# A nanobody against bacterial ribosomal protein bL9

The target is the bacterial large ribosomal subunit protein bL9.

Target sequence: MKVILTQDVKSLGKKGDVVQVAEGYARNYLLPKGLAKEASPANLKNLARENARLEAKKKKELEKAKEIAQNLEGAVINISAKVGEGGRLFGSVTSKEIADQIKNQFDLEIDRRKMELKENIKSLGIYDVMIKLHPEVQVKVKINVSQQ

Starting nanobody, numbered sequentially along its chain: QVQLVESGGGLVQAGGSLRLSCAASGRTLSRPQIGWFRQAQGKEREFVATILWANGIPYYTNSVKGRFTISRDDATNTVYLQMNSLKPEDTAIYYCAAGNTPGDGINTNEKKYAYWGQGTQVTVSS

Folding the sequences together gives this model.
Amino acid sequence: MKVILTQDVKSLGKKGDVVQVAEGYARNYLLPKGLAKEASPANLKNLARENARLEAKKKKELEKAKEIAQNLEGAVINISAKVGEGGRLFGSVTSKEIADQIKNQFDLEIDRRKMELKENIKSLGIYDVMIKLHPEVQVKVKINVSQQ
Amino acid sequence: QVQLVESGGGLVQAGGSLRLSCAASGRTLSRPQIGWFRQAQGKEREFVATILWANGIPYYTNSVKGRFTISRDDATNTVYLQMNSLKPEDTAIYYCAAGNTPGDGINTNEKKYAYWGQGTQVTVSS
Repeated sequence: MKVILTQDVKSLGKKGDVVQVAEGYARNYLLPKGLAKEASPANLKNLARENARLEAKKKKELEKAKEIAQNLEGAVINISAKVGEGGRLFGSVTSKEIADQIKNQFDLEIDRRKMELKENIKSLGIYDVMIKLHPEVQVKVKINVSQQ
Repeated sequence: QVQLVESGGGLVQAGGSLRLSCAASGRTLSRPQIGWFRQAQGKEREFVATILWANGIPYYTNSVKGRFTISRDDATNTVYLQMNSLKPEDTAIYYCAAGNTPGDGINTNEKKYAYWGQGTQVTVSS
């Protein structure tokens, strides 16, 4: 009996898989427990439609990330800061401020959580920051922190 | 169309100075970024310096920082590159380039520059 898994089932498959199983296993366990549904013509058509929608969404997200990365390639984000003695900032430059300045200077919206900034920037200088826009897409930008 | 004309190249001894000029004419760009690139024989073209026209913020590649100064003259639509303490490795064809920036950002990627001059040769002898 062919069934469509409605969630991950150990040793059988992942959500959305069409698998051949013993009829008693399907009728007495998988179907009653809501772990699968019959692979009817209607259910297979709905599965194909949902899979096509998911693949289109994944493709759209990847292409959007590539476009943002292309627009940030070679970018230098300028940040002016007040400094004390020795070039130390009175405050610090955070991932939030970097994201805000990318929006202001390049008109691009970046989730600050995707930036690899281990600690806030506390001195003047040029810093490399990696932005992981997508699992397959990353871009390195330069942060130019200069005296106000 | 924007036209760019470089001048000021030539032969100079190491430690010497040159001033390059880039005169821009034609259609005004809305938020221009004007910069200098260079190409040594057998190498890829590389970014040297750029300046935002709107606010005069400059940016330099590390190898020229402290030796080169980029500036602009709004009255003549001219960008200058003052090159001091020249080294033999500065020998290249220097290109002026122009493009628009989104917002006030600086970009060193040559693909963001739509208009290019013909280039001027700078040769630094030992």

All structures here, and all gains or losses in binding, are computed rather than measured.

## 1. Positions 59, 105 and 109

Once the binder takes Y to L at position 59, G to V at 105 and N to F at 109, its predicted interaction with the target weakens. Position 59 lies in CDR2 and the other two in CDR3. Neither this candidate nor the starting design can be placed reliably on the target, so no contacts explain the loss. The starting design remains the current lead.

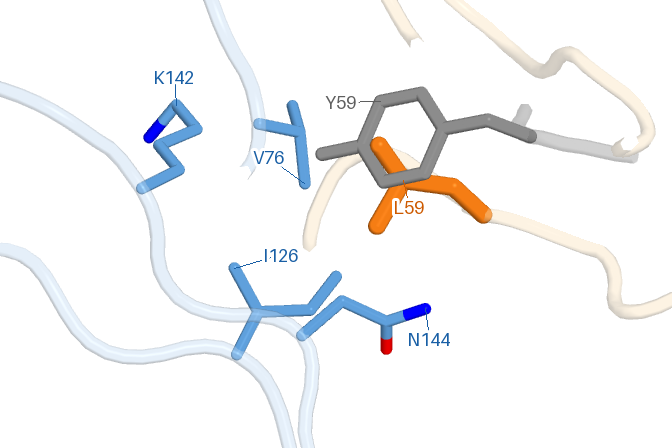
Y to L at binder position 59, with the old side chain in gray, the new one in orange, and target V76, I126, K142 and N144 in blue. Only one of the repeated predictions is pictured each time, with dashes for its possible hydrogen bonds; a bond that most other predictions lack is treated as absent in the text.

## 2. Positions 59, 102 and 109

Predicted binding by the candidate with Y to G at position 59, P to S at 102 and N to G at 109 trails that of the current lead. Adding glycines and removing a proline could loosen CDR2 and CDR3, but without a dependable model of the complex, that is only a guess. The replacements are dropped.

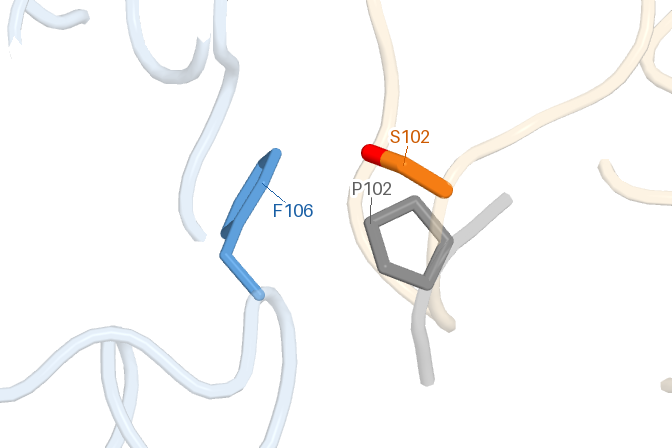
P to S at binder position 102, shown with target F106.

## 3. Positions 104 and 106

With D to T at position 104 and I to Y at 106, computed recognition of the target is poorer. CDR3 gives up a negative charge and gains an aromatic ring. The binder still finds no well-defined position, so the cause is unclear, and the lead is unchanged.

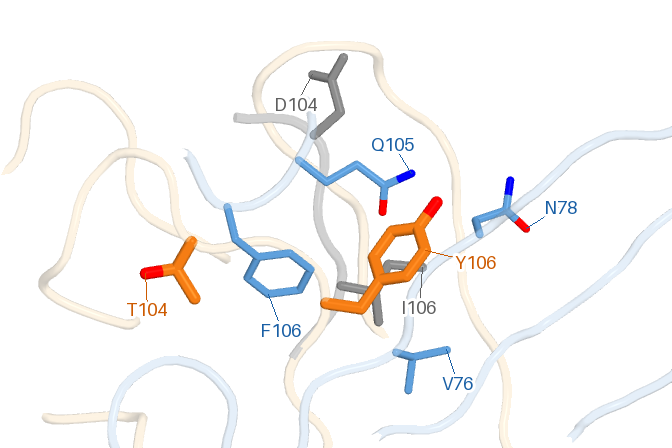
I to Y at binder position 106 and D to T at 104, with target V76, N78, Q105 and F106.

## 4. Positions 103, 106 and 112

Once G to N at position 103, I to V at 106 and K to L at 112 enter CDR3, the predicted interaction stays about the same. This time there is a complex to inspect. Binder L112 rests against target V76, I126 and N144, a partly hydrophobic patch that is a reasonable home for leucine, while binder N103 and V106 make no lasting contact. The arrangement brings no clear advantage, so the starting design stays in the lead.

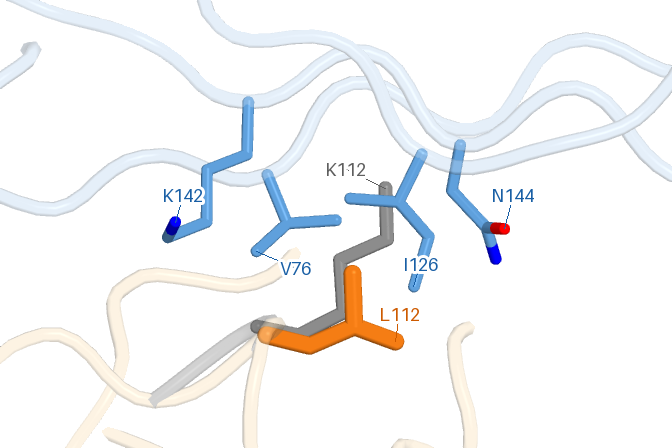
K to L at binder position 112, with the old binder superposed on the new pose, beside target V76, I126, K142 and N144.

## 5. Positions 59, 108 and 109

Modelled binding by the candidate with Y to F at position 59, T to R at 108 and N to L at 109 falls below that of the current lead. Two hydroxyls and an amide are removed and a long cation is added. No trustworthy docking emerges to show which change matters, and none is kept.

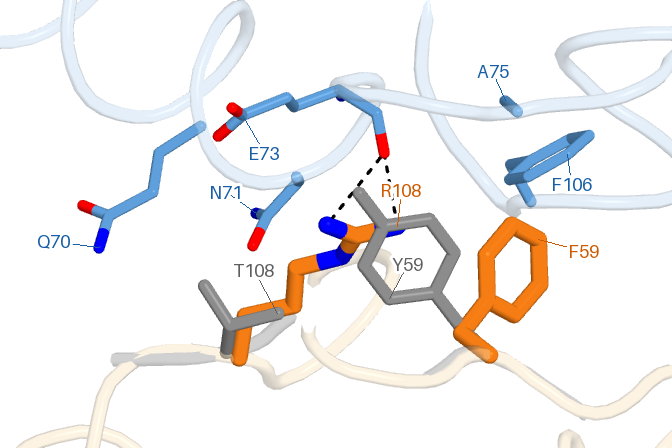
Y to F at binder position 59 and T to R at 108, overlaid with target Q70, N71, E73, A75 and F106.

## 6. Positions 33 and 106

With Q to A at position 33 and I to V at 106, predicted recognition of the target is far better. The binder now adopts a defined position, in which its V106 forms a main-chain to main-chain hydrogen bond with target V76 and also nestles against that residue. Target V76 lies in a strand, so backbone pairing supported by a small aliphatic side chain makes chemical sense.

Binder A33, in CDR1, has no persistent target contact, though a smaller residue there might give CDR3 room to settle. Neither replacement can take the credit alone, especially as the same valine appears in candidate 4 without a gain. Both are carried forward in the new lead.

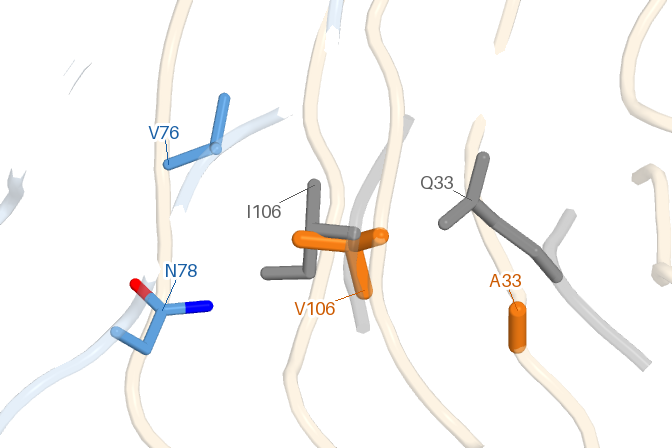
I to V at binder position 106 and Q to A at 33, with target V76 and N78.

## 7. Positions 32, 102 and 106

Once P to Y at position 32, P to R at 102 and V to M at 106 are introduced, the predicted interaction strengthens greatly. Where the proline at 102 had no stable contact, the arginine hydrogen-bonds to the backbone of target N104, lies along target N104, Q105, F106 and D107, and forms a salt bridge with D107. A target helix ends here, and its exposed carbonyls and neighboring carboxylate should suit a guanidinium group.

Binder M106 keeps the backbone bond and packing with target V76, and Y32 in CDR1 has no consistent partner on the target. Elsewhere, the backbone of binder D104 gains a hydrogen bond to target N78, while in CDR2, L52 loses its packing against target N78 and Q105, and I57 against N78. The arginine is the likeliest source of the gain, but it is not tested alone. All three replacements pass into the new lead.

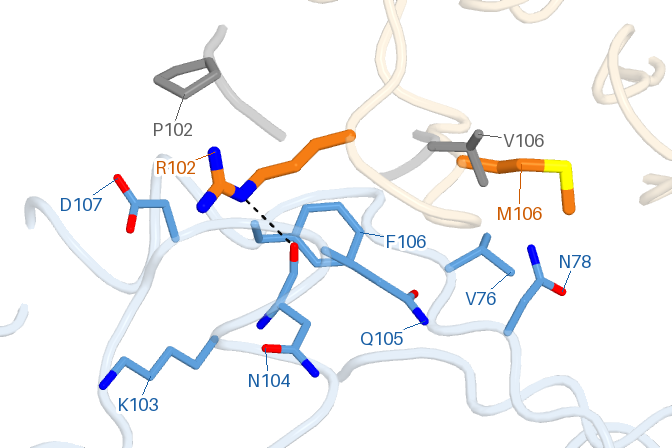
V to M at binder position 106 and P to R at 102, with target V76, N78 and K103 through D107.

## 8. Positions 59, 102 and 105

Expected binding by the candidate with Y to W at position 59, R to P at 102 and G to P at 105 lags far behind that of the current lead. In the lead, binder Y59 leans on target V76 and I126, and G105 grazes target V76, Q105 and F106. The candidate no longer docks convincingly. Losing the arginine's salt bridge is one plausible cause, though a larger ring at 59 or a rigid backbone at 105 could contribute. The lead stands.

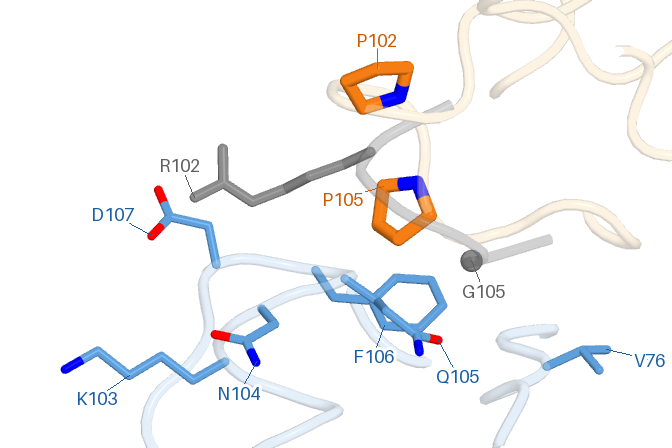
R to P at binder position 102 and G to P at 105, superposed on the lead's pose, with target V76 and K103 through D107.

## 9. Positions 102, 104 and 109

With R to Y at position 102, D to S at 104 and N to H at 109, modelled recognition is much poorer. Binder Y102 keeps none of the arginine's contacts. S104 loses the backbone bond to target N78 and only brushes target Q105 and F106. H109 sits against target E73 and G74, where the asparagine bonded to the E73 backbone.

Binder G105 and N107 gain hydrogen bonds to the backbones of target Q105 and E73, respectively, and Y59 reaches target N144. These apparently cannot make up for the losses, and the candidate is set aside.

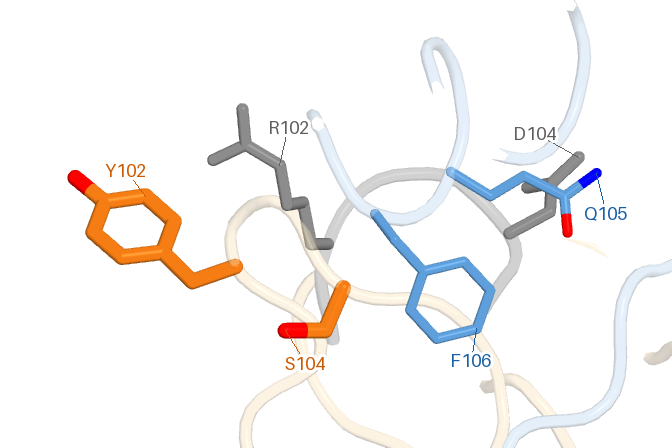
R to Y at binder position 102 and D to S at 104, with the old binder superposed on the new pose, beside target Q105 and F106.

## 10. Positions 59 and 112

Once Y to P at position 59 and K to M at 112 are introduced, the computed interaction weakens sharply. The binder's placement becomes uncertain. In the lead, K112 only skims target N71, whereas Y59 covers target V76 and I126, so suspicion falls mainly on the proline, which removes both the ring and a backbone NH. Neither replacement is kept.

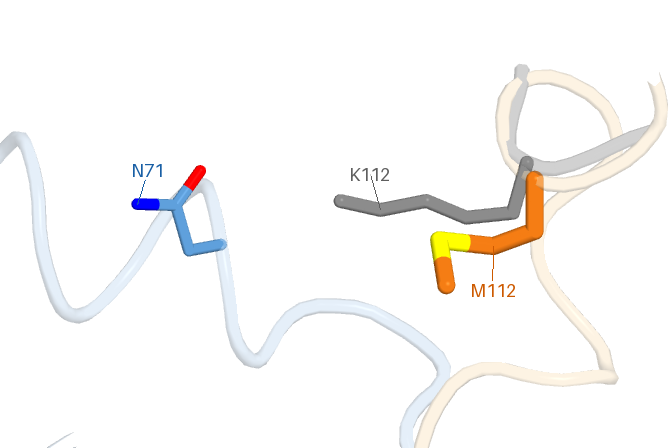
K to M at binder position 112, superposed on the lead's pose, with target N71.

## 11. Positions 106 and 109

Predicted binding by the candidate with M to V at position 106 and N to R at 109 resembles that of the current lead. Valine makes the same backbone bond and packing with target V76 as methionine does. Binder R109 trades a hydrogen bond to the backbone of target E73 for packing and a salt bridge with that residue, while binder N107 picks up a bond to the E73 backbone and contact with target G74. It looks like an even exchange, and the lead is retained.

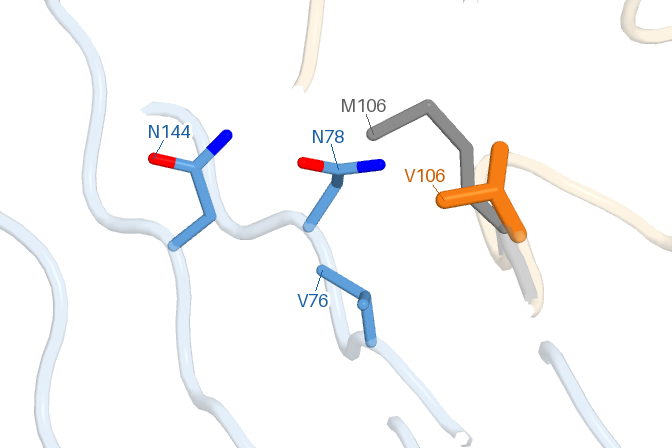
M to V at binder position 106, with target V76, N78 and N144.

## 12. Positions 59 and 109

With Y to H at position 59 and N to D at 109, predicted recognition is far poorer. There is no reliable complex, so any explanation rests on the lead's contacts. Histidine offers target V76 and I126 a smaller, more polar ring, and aspartate would put a negative charge beside target E73. Either could be costly, and both are discarded.

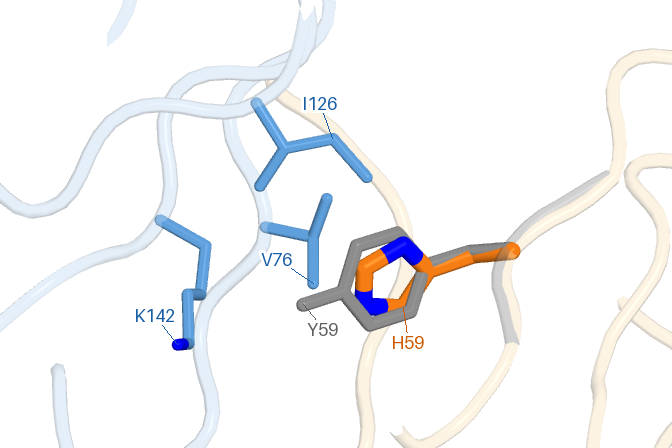
Y to H at binder position 59, superposed on the lead's pose, with target V76, I126 and K142.

## 13. Positions 102, 105 and 108

Once R to V at position 102, G to N at 105 and T to N at 108 are introduced, the modelled interaction becomes much weaker. No clear binding mode survives. Valine cannot reproduce the arginine's polar contacts, and a side chain at 105 may crowd the loop. The lead's T108 pairs its main chain with target G74 and makes a further hydrogen bond to that backbone, a geometry asparagine may not match. The lead is unchanged.

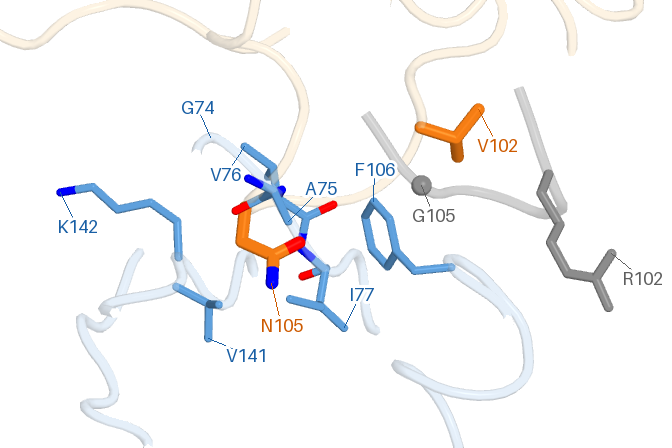
R to V at binder position 102 and G to N at 105, superposed on the lead's pose, with target G74 through I77, F106, V141 and K142.

## 14. Positions 104 and 106

Computed binding by the candidate with D to T at position 104 and M to I at 106 falls far short of the current lead's. Binder I106 preserves the contacts with target V76, but T104 now bonds to the backbone of target Q105 instead of to N78. Binder G105 also pairs with that backbone, and N107 engages target E73 and G74.

Meanwhile binder R102, although not replaced, loses its hydrogen bond to target N104 and its packing against N104 and Q105. The loop seems to shift at the arginine's expense, with either replacement possibly responsible. Neither goes forward.

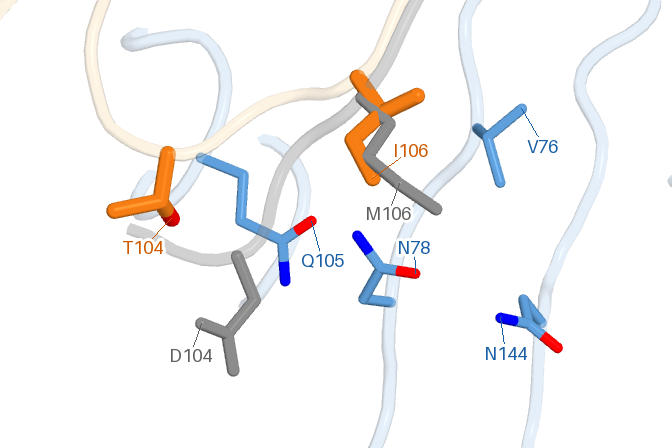
M to I at binder position 106 and D to T at 104, with target V76, N78, Q105 and N144.

## 15. Positions 55, 102 and 105

With N to S at position 55, R to P at 102 and G to A at 105, expected recognition is poorer. Position 55, in CDR2, has no sustained target contact before or after. Binder A105 fits against target F106, which the glycine only grazed, so a methyl group can be accommodated. However, P102 gives up the arginine's contacts, and binder D104 loses its bond to target N78. Those losses probably outweigh the added packing, and the lead holds.

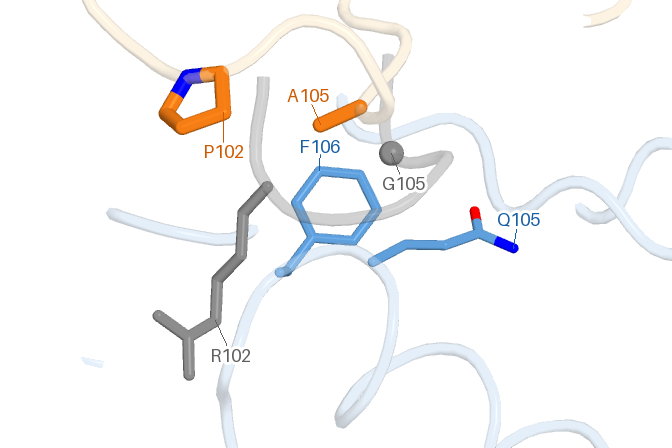
R to P at binder position 102 and G to A at 105, with the old binder superposed on the new pose, beside target Q105 and F106.

## 16. Positions 102, 107 and 108

Once R to K at position 102, N to S at 107 and T to Y at 108 are introduced, the predicted interaction weakens. Binder S107 bonds to the backbone of target G74, where the asparagine made only glancing contact. Y108 keeps the main-chain pairing with G74 and lies against target G74, V76 and K142, but lacks the threonine's additional hydrogen bond. Binder G105 gains a backbone bond with target Q105, while D104 loses its bond to target N78.

Despite its charge, binder K102 has no stable hold on the target, which suggests that arginine's shape and hydrogen bonding matter too. The candidate is not adopted.

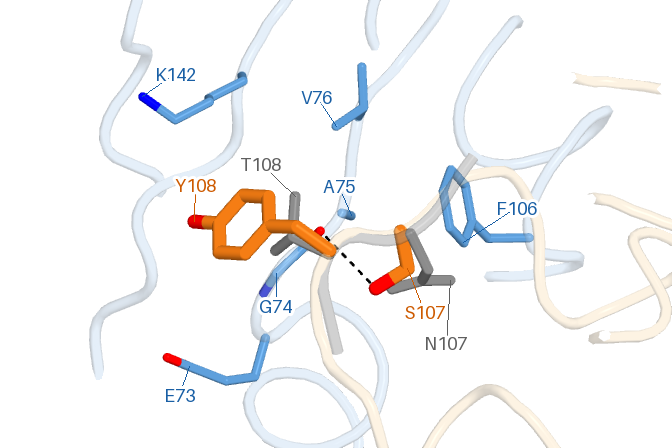
T to Y at binder position 108 and N to S at 107, with target E73 through V76, F106 and K142.

## 17. Positions 52 and 59

Modelled binding by the candidate with L to Y at position 52 and Y to P at 59 trails that of the current lead by a wide margin. In the lead, L52 makes only slight contact with target N78. As in candidate 10, a binder with proline at 59 cannot be placed with confidence, consistent with a need to cover target V76 and I126, though added bulk at 52 may also hurt. Both CDR2 replacements are dropped.

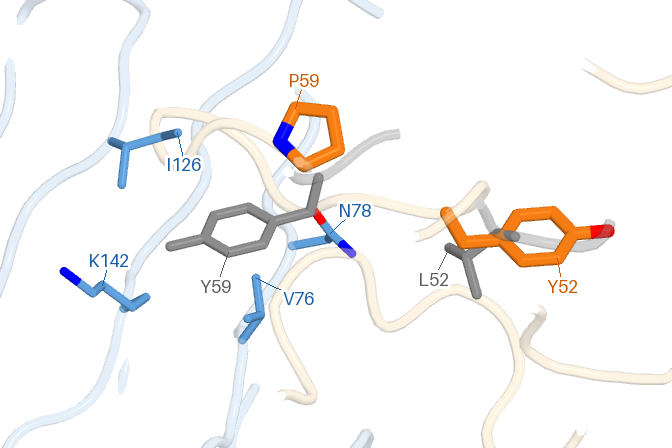
Y to P at binder position 59 and L to Y at 52, superposed on the lead's pose, with target V76, N78, I126 and K142.

## What the target asks of a binder

The best design overall is candidate 7, predicted to bind far better than the start, with moderate confidence in its interface. Relative to the start, it carries P to Y at position 32, Q to A at 33, P to R at 102 and I to M at 106.

Final sequence: QVQLVESGGGLVQAGGSLRLSCAASGRTLSRYAIGWFRQAQGKEREFVATILWANGIPYYTNSVKGRFTISRDDATNTVYLQMNSLKPEDTAIYYCAAGNTRGDGMNTNEKKYAYWGQGTQVTVSS

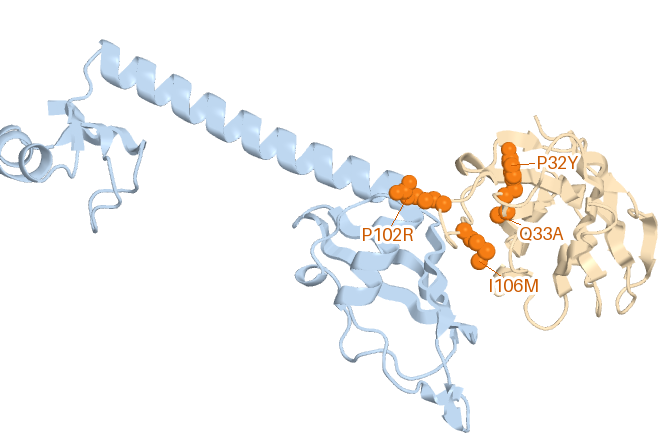
The final complex, with the target in pale blue, the binder in pale orange and the side chains that differ from the start as orange spheres.

The predictions favor a CDR3 that runs along the target from E73 to N78, held largely through backbone atoms: binder D104 bonds to target N78, M106 to V76, T108 to G74 and N109 to E73. Methionine or valine suits position 106, and asparagine or arginine appears acceptable at 109. Aspartate at 104, glycine at 105 and threonine at 108 are best retained. Two side chains appear to anchor this arrangement: arginine at 102, against the target's helix end and D107, and tyrosine at 59, over target V76 and I126. Any contribution from binder Y32 and A33 is probably indirect.

The predictions disfavor replacing either anchor, even with lysine at 102, as well as proline at 59 or 105 and an acid facing target E73. Because the replacements always come in groups, these individual preferences are inferences. The most consistent pattern is that new contacts elsewhere do not rescue predicted binding once binder R102 loses its grip on the helix end.